An antibody at this site has to satisfy acidic and polar groups that lie right beside exposed aromatic and aliphatic side chains, so it must cover greasy surface without stranding a charge. The target is a carrier domain-containing protein from Streptomycetaceae. All structures and binding changes here are a computational model's predictions, not observations.

Target sequence: MTPRRRATPEESMHSSRIRTHAQAVWAKVLSTDVDDTTDFFESGGHSFAAMRITVLLDEALQTRTETQLLFDYPLFADYVAALTTSLDAPSLDPADRPQQ

Starting antibody Fv: VH: QVQLQQSDAELVKPGASVKISCKASGYTFTLLNIHWVKQKPEQGLEWIGYILPRNGKTKYNEKFKGKATLTADKSSSTAYMQLNSLTSEDSAVYFCKMRMVGYWGQGTTLTVSS VL: DIVMTQSQKFMSTSLGNRVSVTCKASQNIFNAVAWFQQKPGQSPKTLIYSASKRLSGVPDRFTGSGSGTDFTLTINNVQSEDLAEYFCQQYSNGVPTFGGGTKLEIK

A model of the two together, with the target as the first chain:
């Protein structure tokens, strides 16, 4: 059995912190409870709401992210996973990144 | 470089089914939605739906529910669209596309003719 | 559905000129607009997203502008390779819809 690299305690707290902030911001902007099955568009999300979420979350996490991420991952669980990956990987030139 | 290579043109009879493939390379297949778009010269472009290969989740344009079925095979980095109960109205060029606004495949021409 | 209207189906211009292709949304979509170029017999190529952001590799003579309901793709210093059809697309509500297209000719 090939051992799977397990998350360190610091990595687990980092991901949990990102999810906690994302959940609060989505819930505030969409005016609804948010869990792993919440879809941004089905919850009344639209382009202005996506920008509001991104701005508030960038402030909370002290980072800069692209609003396009939310359009590519409208399911909350997928968005959190993509956001976590984006924040853990430094910017690369456009040829190396899966983005628009 | 990102590439989406689609399967060859199809000529089929009404009532048949067809499965169009879209093989991805140059990026991590499981990370990004694959969208499908129908183009007819007089009717323009219509979005069919998307699939996220990571978990197989799909979303469909209501117009295409029951007509189109989207699947993905992670092991081959290939997305598929099956079209059922074909009629002449299904004759079009079908594109796969990476992300909501991203790279396009070369297109697959479907001709439904008796 | 959000309707995207490109009122000009055909446009003619000359090499080196500036041309503007317009697109109107049936409701406020903020900036969730993309522009595509499609040359005859080819697949579309994404030029602009978020109303004004160029995709990597797109020449800077292509610029996008607008917000709300009225959007413009401007092509400065038109080149012979710009002969194509141009489409707008909205993606504000997760159900993308496309404009009818504008065919650009160079006389």
């Amino acid at each position: 059995m090939t051992p799977r690299r397990r998350a360190t305690p610091e990595e687990s707290m980092h991901s949990s912190r990102i999810r906690t902030h994302a959940q609060a911001v989505w819930a505030k902007v969409l005016s609804t409870d948010v869990d792993d099955t919440t879809d941004f568009f089905e919850s009344g999300g639209h382009s202005f709401a996506a920008m509001r979420i991104t701005v508030l979350l960038d402030e909370a996490l002290q980072t800069r992210t692209e609003t396009q991420l939310l359009f590519d991952y409208p399911l909350f669980a997928d968005y959190v996973a993509a956001l976590t990956t984006s924040l853990d990987a430094p910017s690369l030139d456009p040829a190396d990144r899966p983005q628009q | 470089q990102v590439q989406l290579q689609q399967s060859d043109a199809e000529l089929v009879k009404p009532g048949a089914s067809v499965k169009i493939s879209c093989k991805a390379s140059g990026y991590t297949f499981t990370l990004l939605n694959i969208h499908w778009v129908k183009q007819k010269p007089e009717q323009g472009l219509e979005w069919i739906g998307y699939i996220l290969p990571r978990n197989g989740k799909t979303k469909y344009n209501e117009k295409f529910k029951g007509k189109a079925t989207l699947t993905a095979d992670k092991s081959s980095s290939t997305a598929y669209m099956q079209l059922n109960s074909l009629t002449s109205e299904d004759s079009a060029v079908y594109f796969c596309k990476m992300r909501m606004v991203g790279y396009w495949g070369q297109g697959t021409t479907l001709t439904v003719s008796s | 559905d959000i309707v995207m209207t490109q009122s000009q189906k055909f446009m003619s211009t000359s090499l080196g000129n500036r041309v503007s292709v317009t697109c109107k949304a049936s409701q406020n979509i903020f900036n969730a607009v993309a522009w595509f170029q499609q040359k005859p017999g080819q697949s579309p190529k994404t030029l602009i997203y978020s109303a004004s952001k160029r995709l990597s590799g797109v020449p800077d003579r292509f610029t996008g502008s607008g917000s709300g309901t009225d959007f413009t793709l401007t092509i400065n210093n038109v080149q012979s390779e710009d002969l194509a059809e141009y489409f707008c697309q909205q993606y504000s509500n997760g159900v993308p819809t496309f404009g009818g297209g504008t065919k650009l000719e160079i006389k």

Numbering is sequential along each chain, not by an antibody scheme. Each mutant is compared with the parent sequence, meaning the best design so far.

The first mutant combines heavy-chain p.Phe29Ser with light-chain p.Ser92Asn. The phenylalanine has no steady target contact, while the serine hydrogen-bonds to target Ser47. The pair is predicted to stabilize the complex and is carried forward. Heavy-chain Ser29 makes no steady contact either, and light-chain Asn92 still bonds to Ser47. The pose shifts, bringing heavy-chain Tyr50 against target Asp39 and Phe41 at the cost of backbone hydrogen bonds to target Tyr73 and Ser47. The new seating may explain the gain, but neither mutation can be credited alone.

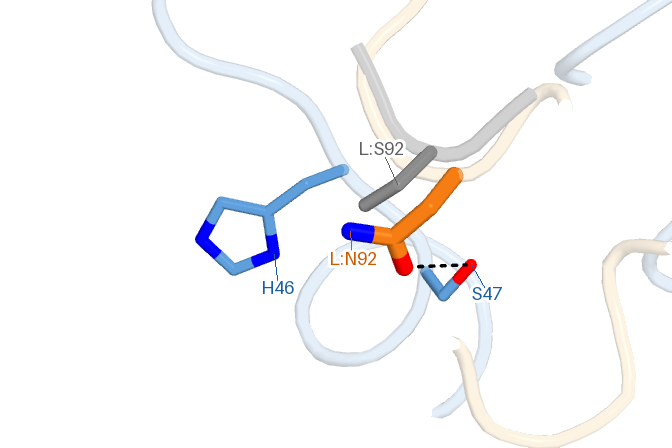
Light-chain p.Ser92Asn beside target His46 and Ser47, with the old side chain gray, the new one orange and target residues blue. In every panel, a dashed line is a polar contact in that particular model; the description keeps to bonds found in a majority of the models.

In heavy-chain p.Tyr27Asn/p.Val101Tyr, the original tyrosine only grazes target Gln100, and the valine's backbone hydrogen-bonds to target Asp72. This mutant is expected to be a weaker binder. Heavy-chain Asn27 has no steady partner, and Tyr101 packs against and bonds to target Gln68 instead of Asp72. The pose moves and heavy-chain Tyr50 loses Asp39 and Phe41, probably a poor exchange.

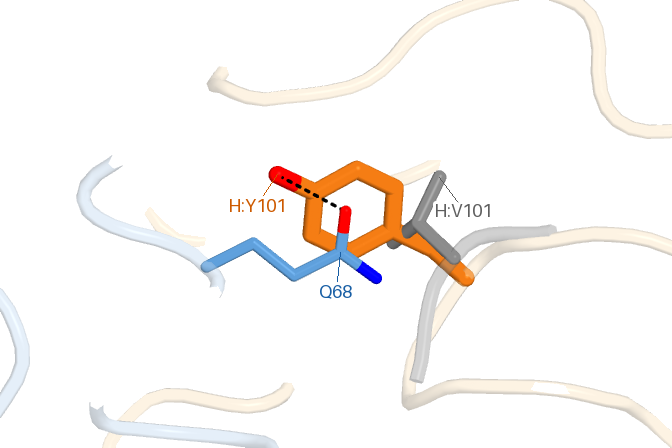
Heavy-chain p.Val101Tyr near target Gln68, with the old binder laid onto the new pose.

Heavy-chain p.Tyr50Thr replaces the CDR-H2 residue that hydrogen-bonds to target Asp39 and packs against Phe41. The mutation is predicted to destabilize the complex. Threonine keeps neither contact, and neighbouring contacts with target Thr37 and Leu75 also go. It has a hydroxyl, but apparently lacks the reach to use it.

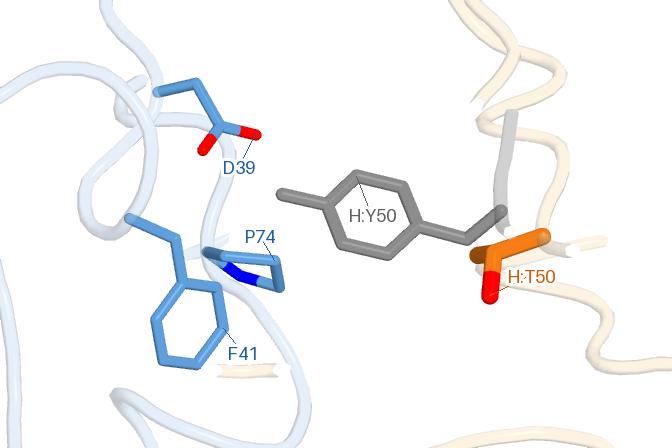
Heavy-chain p.Tyr50Thr with target Asp39, Phe41 and Pro74.

Heavy-chain p.Asn55Phe comes with light-chain p.Gly94Arg. The asparagine rests on target Leu75, and the glycine just brushes target Phe41. Predicted binding is about the same, so the parent sequence stays. The new phenylalanine adds target Asp36 and Thr37, and the arginine packs against Phe41, while heavy-chain Leu52 loses target Asp39. An aromatic ring may gain little from such polar neighbours.

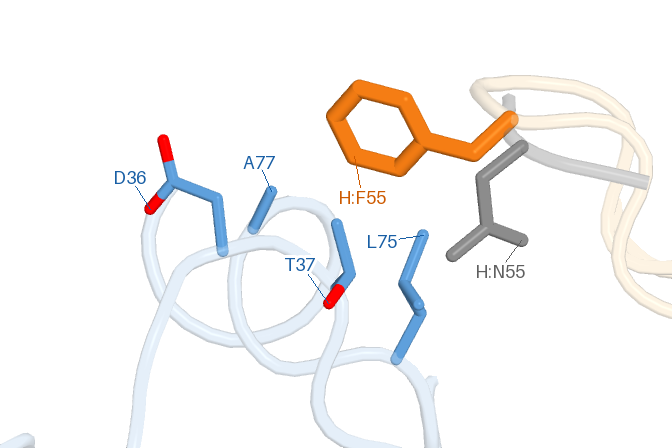
Heavy-chain p.Asn55Phe among target Asp36, Thr37, Leu75 and Ala77.

Next, heavy-chain p.Lys57His joins light-chain p.Asn93Val. The lysine forms a salt bridge with target Glu42 and bonds to the Thr37 backbone, while the asparagine skims target Phe41, Gly45 and His46. The mutant is expected to be a far weaker binder. It cannot be placed on the target with confidence, so its contacts are unknown. Histidine is shorter than lysine and mostly neutral, making loss of the salt bridge a plausible but unisolated cause.

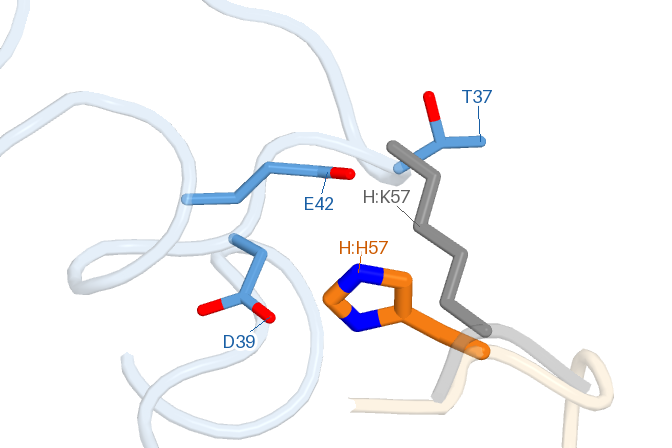
Heavy-chain p.Lys57His laid onto the earlier pose, with target Thr37, Asp39 and Glu42.

Heavy-chain p.Val101Asn alters only the CDR-H3 valine whose backbone bonds to target Asp72. Destabilization of the complex is predicted. Asparagine makes only glancing contact with target Gln68 and Asp72, and light-chain Ser50 loses its bond to Gln68. Since tyrosine also gives up the Asp72 bond, the β-branched valine may be holding the backbone in position.

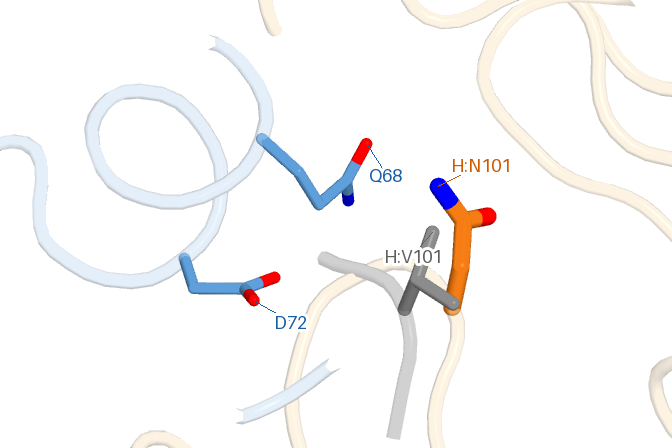
Heavy-chain p.Val101Asn next to target Gln68 and Asp72.

Heavy-chain p.Gly56Asp changes a CDR-H2 glycine with no steady target contact. The result is expected to be a stronger binder and becomes the parent sequence. The aspartate has no target partner either, but adjacent heavy-chain Lys57 trades its bond to target Thr37 for packing against Asp39. A change in loop shape is possible, though the contacts do not clearly explain the gain.

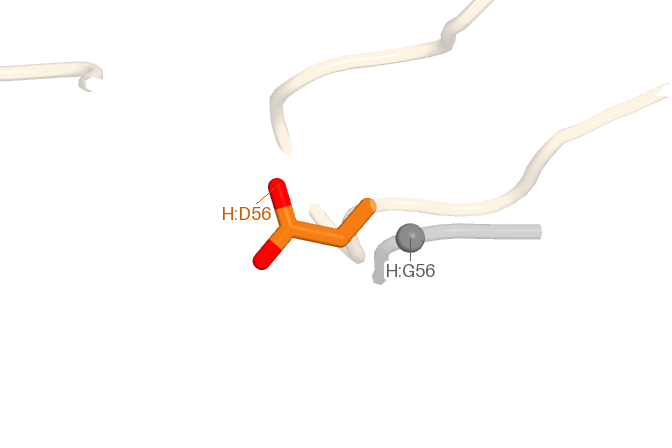
Heavy-chain p.Gly56Asp, with no target residue close enough to draw.

With heavy-chain p.Tyr50Phe, the ring that packs against target Phe41 remains, and the hydroxyl that bonds to Asp39 is removed. This is predicted to destabilize the complex. Phenylalanine holds neither partner, the pose shifts, and CDR-H2 contacts with target Pro74 and Leu75 are lost as CDR-H1 gains Tyr73 and Thr85. Taken with the threonine mutant, this suggests that the position needs both the ring's reach and the hydroxyl at its tip.

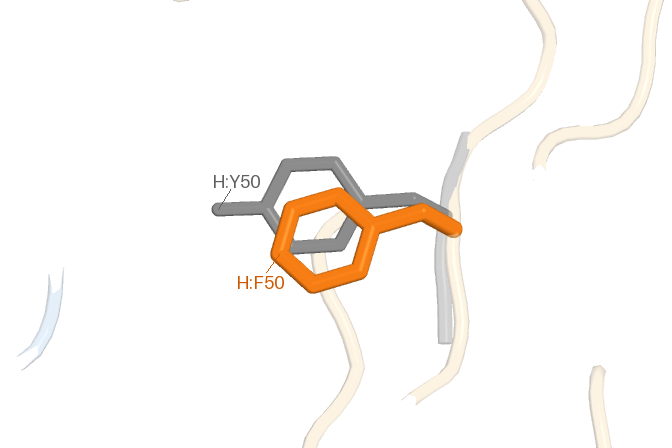
Heavy-chain p.Tyr50Phe, with the old binder laid onto the new pose and no target residue close enough to draw.

Heavy-chain p.Pro53Leu is paired with light-chain p.Phe30Leu. The proline has no steady target contact, whereas the phenylalanine lies against target Ser47, Phe48 and Met51. Together they are predicted to stabilize the complex, and both enter the parent sequence. Heavy-chain Leu53 stays off the target, and light-chain Leu30 keeps the same partners. Light-chain Ile29 regains its backbone bond to Ser47, light-chain Ala32 reaches target Phe71, and heavy-chain Leu31 packs against target Asp78. The smaller leucine may let CDR-L1 settle closer, although removing the proline could also contribute.

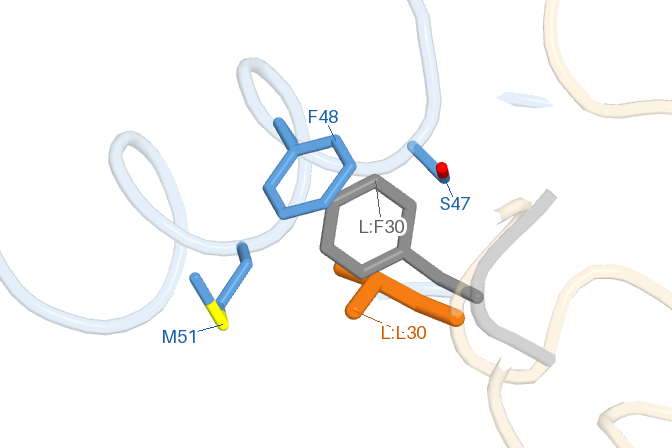
Light-chain p.Phe30Leu against target Ser47, Phe48 and Met51.

Heavy-chain p.Arg99Gln/p.Val101Tyr affects an arginine that packs against target Asp72 and Tyr73 and bonds to the Pro94 backbone, along with the valine bonded to Asp72. A weaker binder is expected. Glutamine retains only Asp72, and tyrosine packs against target Gln68 and Asp72, but the backbone bonds from heavy-chain positions 100 and 101 to Asp72 vanish. Losing those bonds, or the positive charge beside the aspartate, could be responsible.

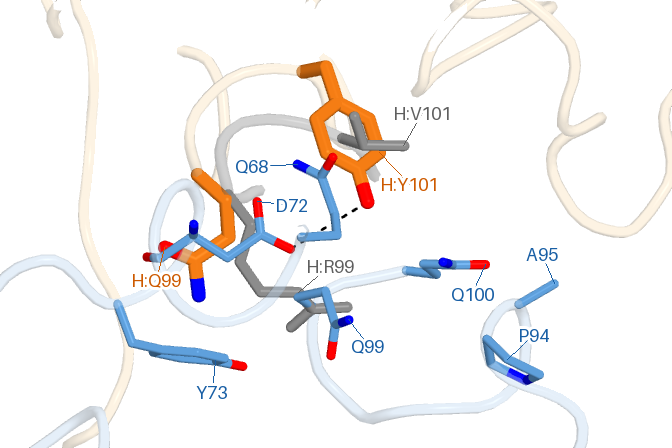
Heavy-chain p.Arg99Gln/p.Val101Tyr with target Gln68, Asp72, Tyr73 and Pro94 among the residues drawn.

Light-chain p.Asn93Phe replaces the asparagine that skims target Phe41, Gly45 and His46. The complex is predicted to be about as stable as before, and the mutation is not kept. The ring packs against His46 while light-chain Ala32 loses target Phe71, perhaps an even trade. This tolerance points tentatively to heavy-chain p.Lys57His as the cause of the earlier large loss, although valine here remains untested alone.

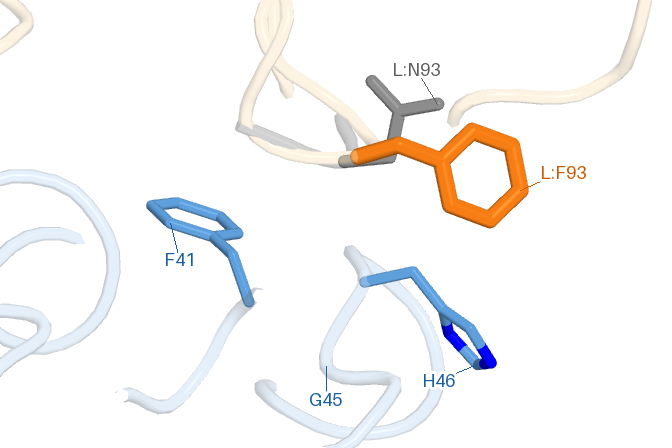
Light-chain p.Asn93Phe near target Phe41, Gly45 and His46.

Heavy-chain p.Arg54Asn removes an arginine that lies along target Leu75, Ala77 and Asp78 and forms a salt bridge with the last. Binding is expected to change little, leaving the parent sequence in place. Asparagine packs against Asp78 and hydrogen-bonds to it, so a neutral donor seems sufficient for this carboxylate.

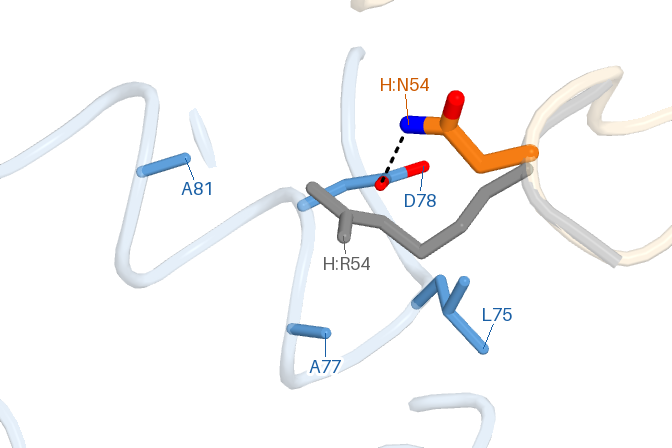
Heavy-chain p.Arg54Asn with target Leu75, Ala77, Asp78 and Ala81.

Heavy-chain p.Arg99Tyr/p.Val101Tyr returns to the arginine contacting target Asp72, Tyr73 and Pro94 and the valine bonded to Asp72. The pair is predicted to destabilize the complex. Heavy-chain Tyr99 preserves the packing but not the Pro94 bond, Tyr101 lies against target Gln68 and Asp72, and the CDR-H3 backbone bonds to Asp72 again disappear. Aromatic packing seems no substitute for them. Because both arginine replacements come with p.Val101Tyr, the arginine's own contribution is unresolved.

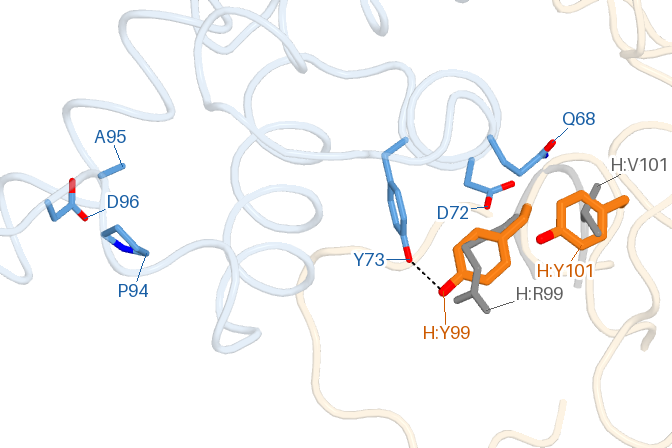
Heavy-chain p.Arg99Tyr/p.Val101Tyr with target Gln68, Asp72, Tyr73 and Pro94 among the residues drawn.

Heavy-chain p.Gly26Asn alters a CDR-H1 glycine in marginal contact with target Gln99. It is predicted neither to stabilize nor to destabilize the complex appreciably, and is not retained. Asparagine finds no steady partner, as fits a position at the fringe of the interface.

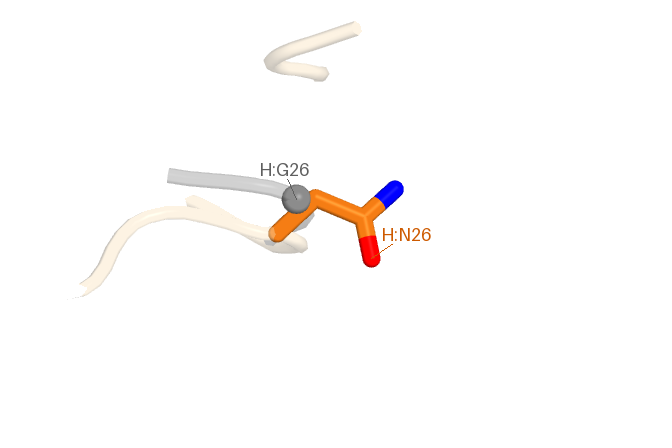
Heavy-chain p.Gly26Asn, with no target residue close enough to draw.

In light-chain p.Leu30Phe/p.Tyr91Val, the leucine covers target Ser47, Phe48 and Met51, while the tyrosine packs against target Gln68 and Phe71 and hydrogen-bonds to Gln68. This mutant is expected to be a much weaker binder. Phenylalanine misses Met51, and valine keeps only Phe71. Light-chain Ser50 also loses Gln68 and heavy-chain Tyr50 loses target Phe41, while light-chain Tyr49 gains target Glu66. Earlier parent sequences accommodate the phenylalanine, so the missing tyrosine is the likelier cause, though it is not tested alone.

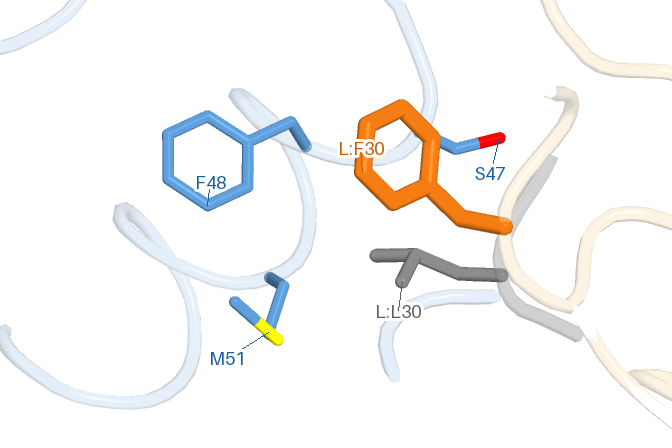
Light-chain p.Leu30Phe beside target Ser47, Phe48 and Met51.

The best design overall carries heavy-chain p.Phe29Ser/p.Pro53Leu/p.Gly56Asp and light-chain p.Phe30Leu/p.Ser92Asn. It has a confidently modelled interface and is expected to be a far stronger binder than the starting antibody.

Final sequence: VH: QVQLQQSDAELVKPGASVKISCKASGYTSTLLNIHWVKQKPEQGLEWIGYILLRNDKTKYNEKFKGKATLTADKSSSTAYMQLNSLTSEDSAVYFCKMRMVGYWGQGTTLTVSS VL: DIVMTQSQKFMSTSLGNRVSVTCKASQNILNAVAWFQQKPGQSPKTLIYSASKRLSGVPDRFTGSGSGTDFTLTINNVQSEDLAEYFCQQYNNGVPTFGGGTKLEIK

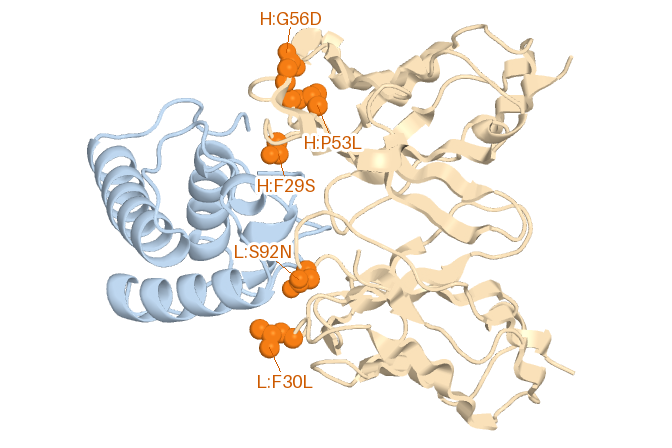
The whole final complex, with the target pale blue, the binder pale orange and side chains that differ from the start as orange spheres.

Against this target, the predictions favor well-placed hydrogen bonds supported by packing. The clearest preferences are tyrosine at heavy-chain 50, spanning target Asp39 and Phe41, and valine at heavy-chain 101, where the CDR-H3 backbone meets target Asp72. Paired mutations give less certain support to heavy-chain Lys57 opposite target Glu42, heavy-chain Arg99 beside Asp72, and light-chain Tyr91 on target Gln68 and Phe71. Around target Ser47, Phe48 and Met51, the favored design has a compact hydrophobe at light-chain 30 and a small hydrogen-bonding residue at light-chain 92. Either arginine or asparagine at heavy-chain 54 serves target Asp78.

The predictions argue against shortening either key tyrosine, removing the hydroxyl at heavy-chain 50, or putting tyrosine or asparagine at heavy-chain 101. Extra bulk at heavy-chain 55 and light-chain 93 and 94 brings no clear benefit. Loop positions off the target deserve attention, since every predicted gain includes a mutation at one, and heavy-chain p.Gly56Asp yields a gain by itself.